The target was an acyl carrier protein from Alphaproteobacteria.

Target sequence: MADTVRDTMTTTPHTKDAIRDELMRIIAREGELEPERLVPDATLDTIGIASHDLVLILMSIEETFDLYVTVDSDFADVETLDQLLNLLTERIREHQAEAAAPATA

Starting minibinder sequence: SPKYAGLSAEELLAAYFFDGSSKLFAGGRASMKADIAAGRLSEEEARLWLAEMLEVHDAKAEHRANPTEETTRKLEAARDKLRRRLAQ

The predicted pose of the binder on its target:
């Protein structure tokens, strides 16, 4: 299905695929990783993301998508890059849907 | 921050990850310990980083509970401070 590329207002991604791609770009940039290492079944341990890079990654995500990333029990079973990306993507989409909705009261 | 003064890196790690013994953060703990053992990160550097991460975490929680100009400025200041430390 065609993603809407006719974004005339912002460059912020809004489809699942576009959000996932931007997350991958942030992770590669902040972790100083070759994109080829960011395969879906890689574990976070095997990718070699240093603890300080994880902090930068989370802050960059918060700033890029204008949301709070809170590490909570939903992260308990995250072991792979694919699982991390899926969790973050769903939170970003929920946030964007809330921001686009009319205020209720 | 005096709130976290006097705590070891291990105590600060426990404070930061206390409720989420997730495999993601178990990996982060192991990675930081490996960095210290390899000499890539000193105990003091780790303490400073963790304290500043906890300050950001606390500022996020305050802002989430009470989104005012003051809590916004506090969160932005905590993020800027941590980013500058990590850029060194």
């Amino acid at each position: 299905m065609a993603d809407t590329v006719r974004d005339t207002m912002t460059t912020t991604p809004h489809t699942k695929d576009a959000i996932r791609d931007e997350l991958m770009r942030i992770i590669a940039r902040e972790g100083e990783l070759e994109p080829e290492r960011l395969v879906p079944d890689a574990t976070l341990d095997t990718i070699g993301i240093a603890s300080h890079d994880l902090v930068l990654i989370l802050m960059s995500i918060e700033e890029t998508f204008d949301l709070y990333v809170t590490v909570d029990s939903d992260f308990a079973d995250v072991e792979t890059l694919d699982q991390l990306l899926n969790l973050l993507t769903e939170r970003i989409r929920e946030h964007q849907a809330e921001a686009a909705a009319p205020a209720t009261a | 921050s005096p709130k976290y003064a006097g705590l070891s890196a291990e105590e600060l790690l426990a404070a930061y990850f206390f409720d989420g013994s997730s495999k993601l953060f178990a990996g982060g703990r192991a990675s930081m310990k490996a960095d210290i053992a390899a000499g890539r990160l000193s105990e003091e550097e780790a303490r400073l980083w963790l304290a500043e991460m906890l300050e950001v975490h606390d500022a996020k929680a305050e802002h989430r509970a009470n989104p005012t100009e003051e809590t916004t400025r506090k969160l932005e200041a905590a993020r800027d401070k941590l980013r500058r430390r990590l850029a060194q």

All structures, and all gains or losses in binding, were computed rather than measured.

The sequence containing K23G and R79W was predicted to bind the target more loosely than the starting design. These replacements removed positive charges from the binder's helices 2 and 4, leaving a flexible glycine and a bulky tryptophan. Neither design could be placed reliably on the target, so contacts offered no explanation. The starting design remained the current lead.

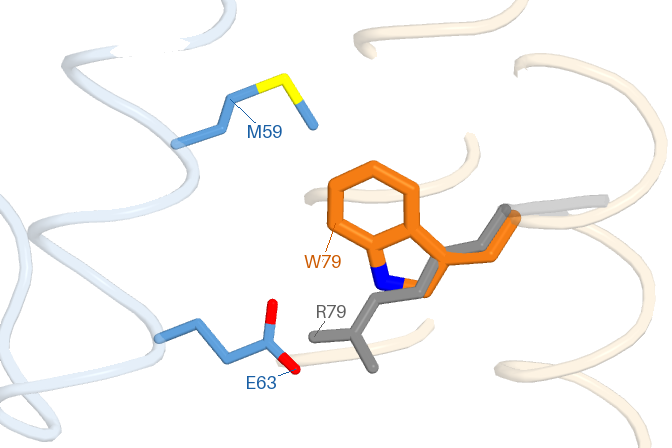
R79W is shown near target Met59 and Glu63, with the old binder laid onto the new pose, the old side chain gray, the new one orange and the target's residues blue. Only one of the repeated predictions is pictured each time, with dashes for its possible hydrogen bonds; only those that persist from model to model count as bonds in the text.

Together, S22V, W49F, R79W and L82A rendered the binder less sticky toward the target in the model. A loop serine became hydrophobic, an aromatic side chain in helix 3 shrank, and helix 4 gained a large ring while losing a leucine. Again no dependable binding orientation emerged, and no single replacement could be blamed.

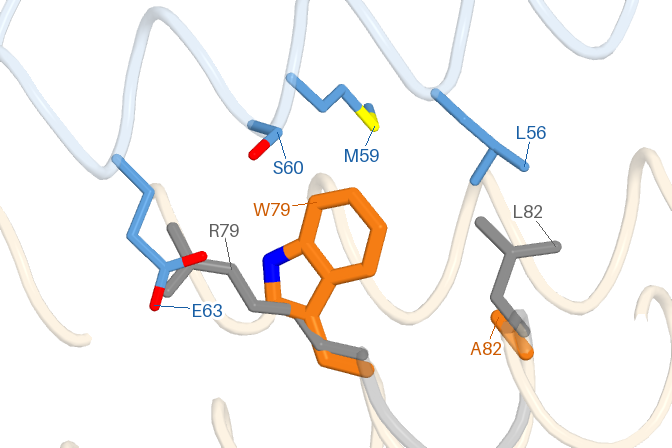
R79W and L82A are shown in an overlay with target Leu56, Met59, Ser60 and Glu63.

Next evaluated were S22I, S31Y, M53I and R83N, and the resulting mutant was a looser predicted binder than the current lead. It enlarged serines in a loop and in helix 2, put a branched side chain in helix 3 and removed a charge from helix 4. Its position on the target was too uncertain to suggest a cause.

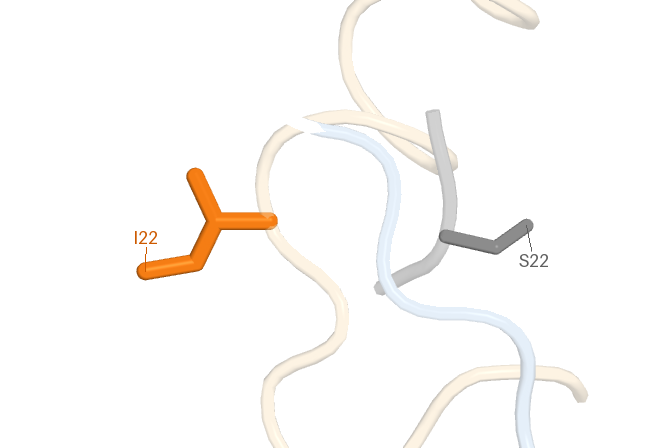
S22I is shown in an overlay, with no target residue close enough to draw.

When L24I, F25V, H63F and R79W were tested, the mutant came out behind the current lead in predicted binding. Isoleucine and valine branch close to the backbone and may have suited helix 2 poorly, but helices 3 and 4 had received new aromatic side chains at the same time. Without a trustworthy complex, the reason stayed open.

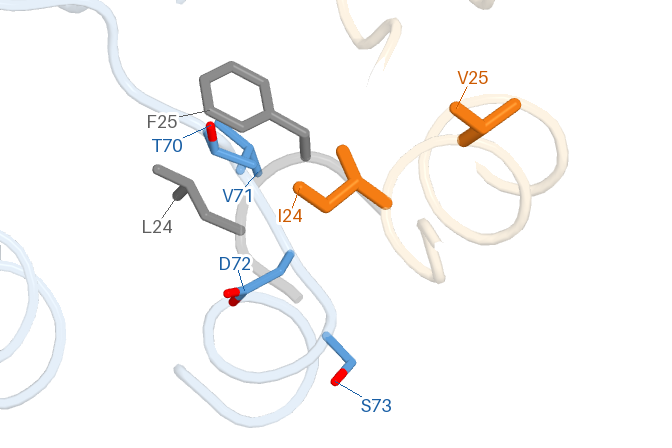
L24I and F25V are shown in an overlay with target Thr70, Val71, Asp72 and Ser73.

The sequence containing S31L alone was predicted to hold the target more loosely than the current lead. Leucine generally favors a helix more than serine does and offers more hydrophobic surface, yet adding it to helix 2 did not give this binder a defined place on the target.

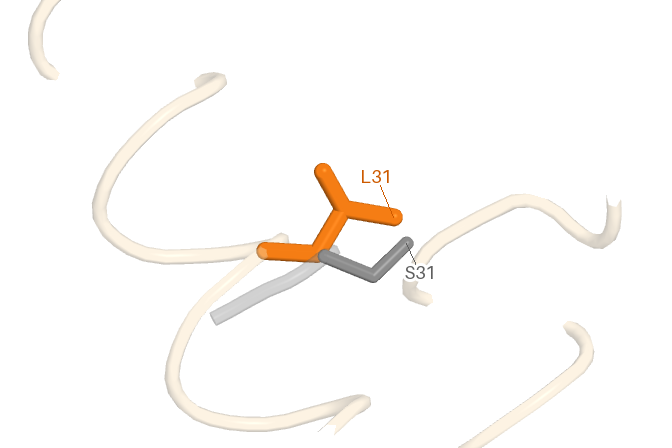
S31L is shown in an overlay, with no target residue within drawing distance.

The replacement R83W left the modelled binder less sticky than the current lead. It exchanged a flexible, positive side chain in helix 4 for a large, neutral aromatic one. How the two proteins met was still unresolved, so the loss could not be traced to a contact.

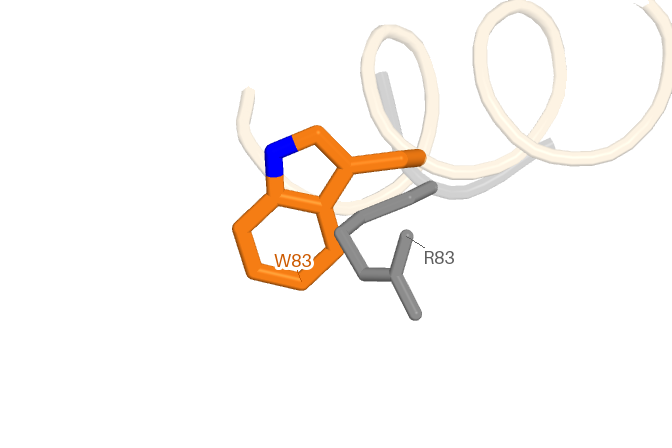
R83W is shown in an overlay, with no target residue near enough to appear.

It was G27R that was evaluated next, and the result was a tighter predicted binder than the current lead. The binder now adopted a well-defined position, in which Arg27 of helix 2 formed a salt bridge with target Asp45 and a hydrogen bond to the backbone of target Val78.

Glycine had offered no side chain for either interaction. Arginine is long, positively charged and a good hydrogen bond donor, so it plausibly anchored the helix between these loops of the acidic target. This mutant became the current lead.

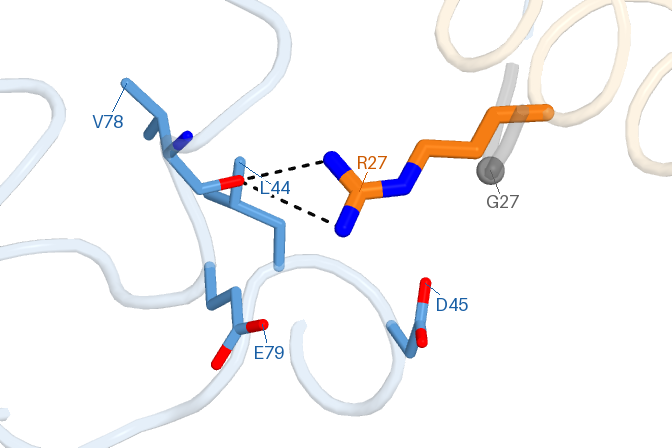
G27R is shown with target Leu44, Asp45, Val78 and Glu79.

Tested together, L41S and R83V fell behind the current lead in computed binding. Binder Leu41, in a loop, had made no consistent contact with the target. Binder Arg83, in helix 4, had rested against target Met59 and formed a salt bridge with target Glu63. The mutant no longer docked reliably. Valine's lack of reach and charge was a likely cause, although Ser41 might also have disturbed the binder's own fold.

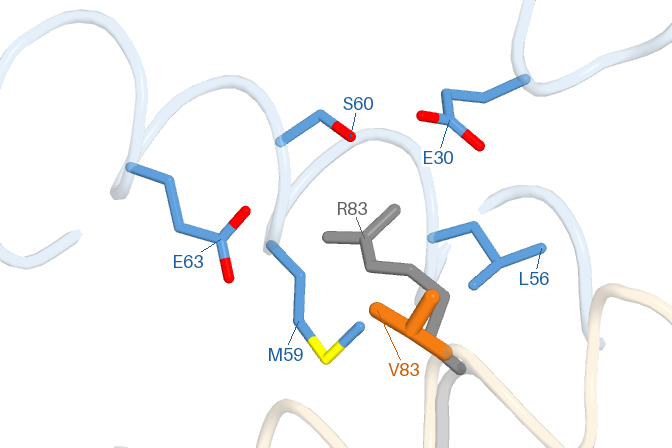
R83V is shown laid onto the earlier pose, with target Glu30, Leu56, Met59, Ser60 and Glu63.

The sequence containing G28Y and W49Q was predicted to bind more tightly than the current lead. In binder helix 2, Gly28 had lacked a steady partner, whereas Tyr28 lay against target Ser51 and Val55. In helix 3, Trp49 had covered target Ser51, His52 and Val55, whereas Gln49 only grazed Ser51 and His52.

In effect, the aromatic ring serving this patch moved from one binder helix to another. It may have fitted better from there, but neither replacement was tested alone. Both were carried forward.

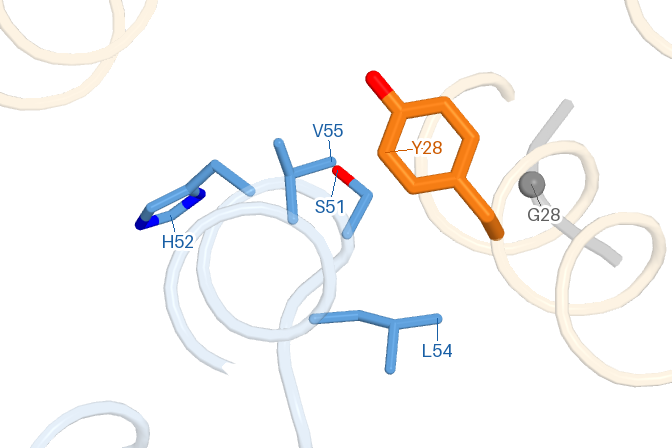
G28Y is shown with target Ser51, His52, Leu54 and Val55.

In the prediction, R83D rendered the binder far less sticky than the current lead. Binder Arg83 had packed against target Met59 and paired with target Glu63, and with aspartate there the complex became ill-defined. A short, negative side chain could not keep that salt bridge and probably repelled the glutamate. This single replacement supported the value of arginine here, consistent with the setbacks of the mutants carrying asparagine, tryptophan or valine.

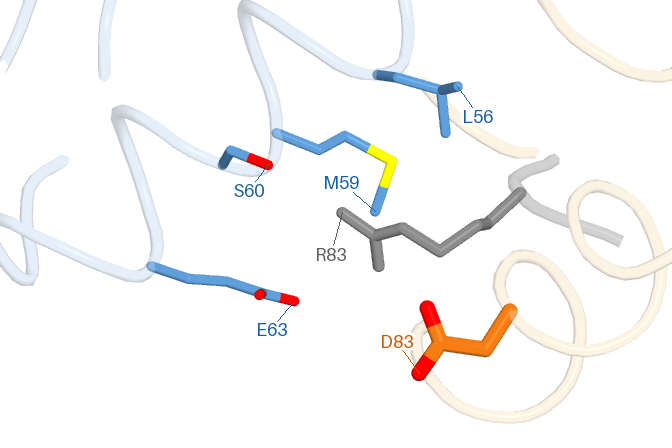
R83D is shown with target Leu56, Met59, Ser60 and Glu63.

Evaluation of F25K gave a looser predicted binder than the current lead. Phe25, in binder helix 2, had nestled against target Leu58 and Val71, while Lys25 found no lasting contact. Those hydrocarbon side chains offer nothing to compensate a charge taken out of water, so the patch appeared to prefer an uncharged partner, even on an acidic target.

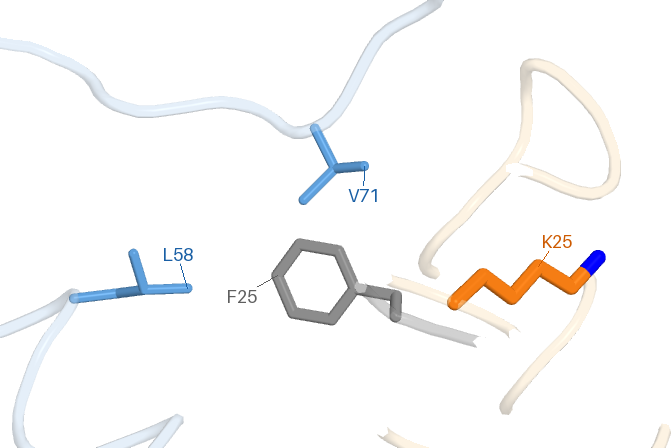
F25K is shown with target Leu58 and Val71.

When R64E was tested, its expected binding came out behind that of the current lead. In binder helix 3, both the old arginine and the new glutamate leaned on target Tyr68, but neighboring binder His63 lost its hydrogen bond to that tyrosine. The cost may therefore have been indirect, perhaps compounded by bringing more negative charge toward an acidic protein.

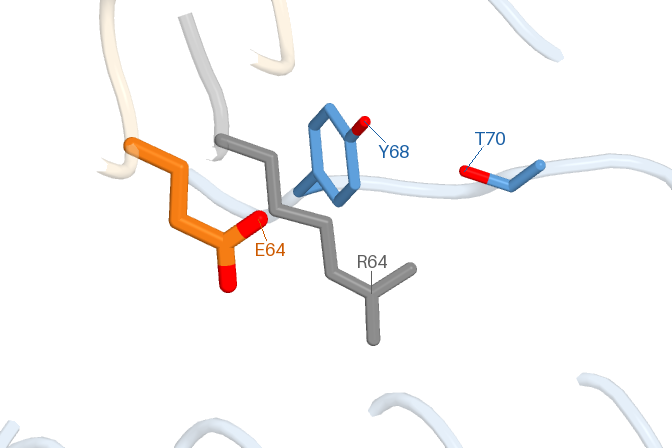
R64E is shown with target Tyr68 and Thr70.

The sequence containing Y28Q and K60Y was predicted to bind far more loosely than the current lead. Binder Tyr28 had packed against target Ser51 and Val55, while Gln28 merely brushed Val55. Lys60, in binder helix 3, had made a salt bridge with target Glu62 and a hydrogen bond to the backbone of target Val69. Tyr60 instead lay against target Leu67 and Tyr68, and binder Arg64 lost its own contact with Tyr68.

The new packing apparently could not make up for the missing ring at position 28 and the missing charge at position 60, though their shares of the loss could not be separated.

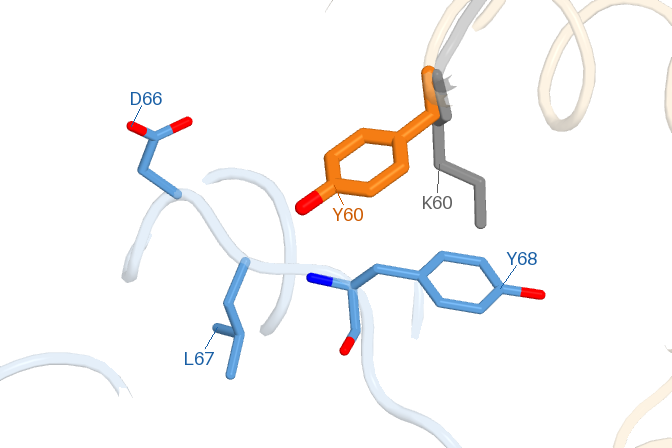
K60Y is shown in an overlay with target Asp66, Leu67 and Tyr68.

Combined, Y16M, K23R, R27G and Q49W made the modelled binder far less sticky than the current lead. Binder Tyr16, in helix 1, had no regular target partner, and Gln49 had only skimmed target Ser51 and His52. Binder Lys23 had shared a backbone hydrogen bond with target Ala76, packed along Ala76, Asp77 and Glu79, and formed a salt bridge with Glu79. Binder Arg27 had rested on target Leu44 and paired with Asp45.

The mutant had no settled position on the target. Undoing G27R was the likeliest cause, since that replacement had first established the complex, but the other changes could have contributed.

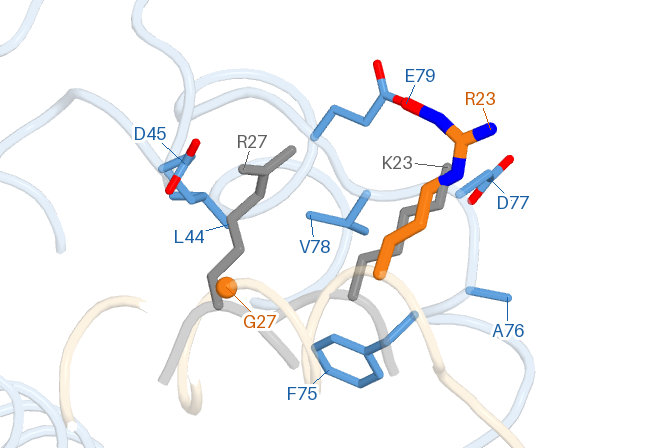
K23R and R27G are shown with target Leu44, Asp45 and Phe75 through Glu79.

It was H57E that was then evaluated, and the mutant was a tighter predicted binder than the current lead. His57, in binder helix 3, had made no persistent target contact. Glu57 sat close to target Glu62, a pairing of like charges that would ordinarily be unfavorable. Elsewhere, binder Ser22 gained packing against target Ala76, while binder Tyr28 lost touch with target Val55. The binder may have shifted a little, but the contacts did not explain the gain. H57E was carried forward.

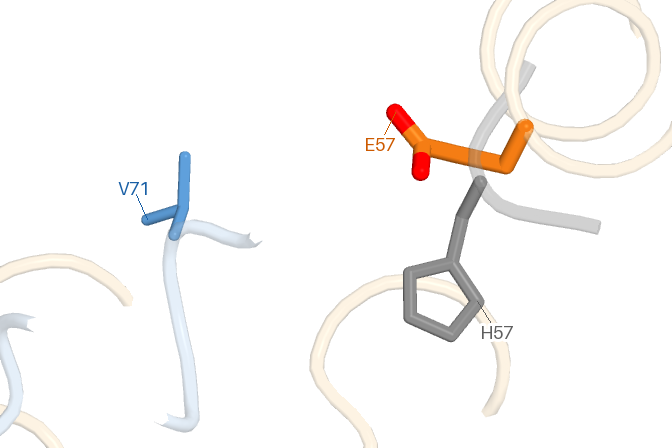
H57E is shown with target Val71.

When F25T, Y28W, S31L and D35E were tested, the mutant came out ahead of the current lead in predicted binding. All lay in binder helix 2. Phe25 had by then lost steady contact with the target, and the smaller, uncharged Thr25 met target Val71. Tyr28 had rested only on target Ser51, whereas Trp28 hydrogen bonded to that residue's backbone and spread across target Ser51, Leu54, Val55, Leu58 and Val71. Binder Ser31 and Asp35 had scarcely reached target Ser51. The longer Leu31 and Glu35 both packed against it, and Glu35 hydrogen bonded to its side chain and backbone.

Neighboring residues adjusted too. Binder Leu24 gained a backbone hydrogen bond with target Val78, and binder Met32 came against target Ser51. Binder Arg27 gained a salt bridge with target Glu79 but gave up hydrogen bonds to the backbones of target Leu44 and Ile49, while binder Phe17 left target Val71.

Tryptophan's broad ring and hydrogen bond donor seemed well matched to this largely hydrophobic patch, but the credit belonged to the set. S31L had been unfavorable alone in the starting design, so it either depended on its new surroundings or was outweighed by its companions. All four replacements were kept.

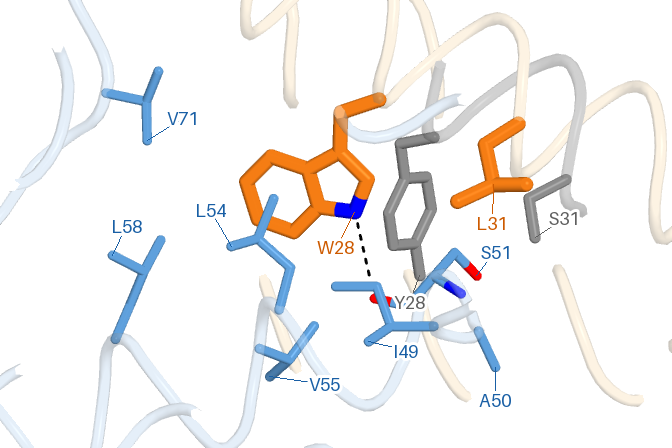
Y28W and S31L are shown with target Ile49, Ala50, Ser51, Leu54, Val55, Leu58 and Val71.

This mutant was the best design overall, with a confidently modelled interface and far better predicted binding than the start. It differed from the starting sequence by F25T, G27R, G28W, S31L, D35E, W49Q and H57E.

Final sequence: SPKYAGLSAEELLAAYFFDGSSKLTARWRALMKAEIAAGRLSEEEARLQLAEMLEVEDAKAEHRANPTEETTRKLEAARDKLRRRLAQ

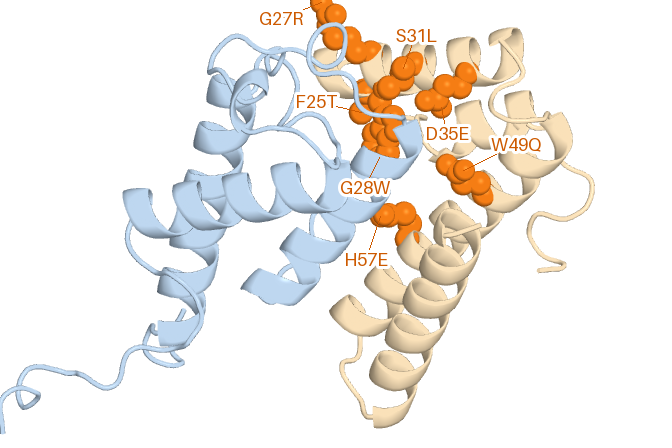
The whole final complex is shown with the target pale blue, the binder pale orange and the side chains that differ from the start as orange spheres.

Overall, the predictions favored a binder that covered the target's hydrophobic surface and met the surrounding acidic residues with long, positive side chains. In helix 2, this meant Arg27 for target Asp45 and Glu79, with Lys23 and Leu24 bonding to the target's loop backbone. It also meant a large aromatic residue at position 28 for the patch around target Val55, an uncharged residue at 25 beside target Val71, and side chains at 31 and 35 long enough to reach target Ser51, although these gains came only in combination.

In helix 3, the favored design kept Lys60 for target Glu62, and His63 and Arg64 for target Tyr68, while Glu57 helped for reasons that remained unclear. In helix 4, Arg79 and Arg83 paired with target Glu62 and Glu63, respectively, and Leu82 and Leu86 covered the target helix around Val55, Leu56 and Met59. The predictions argued against acidic residues at binder positions 64 and 83, lysine at 25, and combinations that removed Arg27 or gave up both Lys60 and the ring at 28.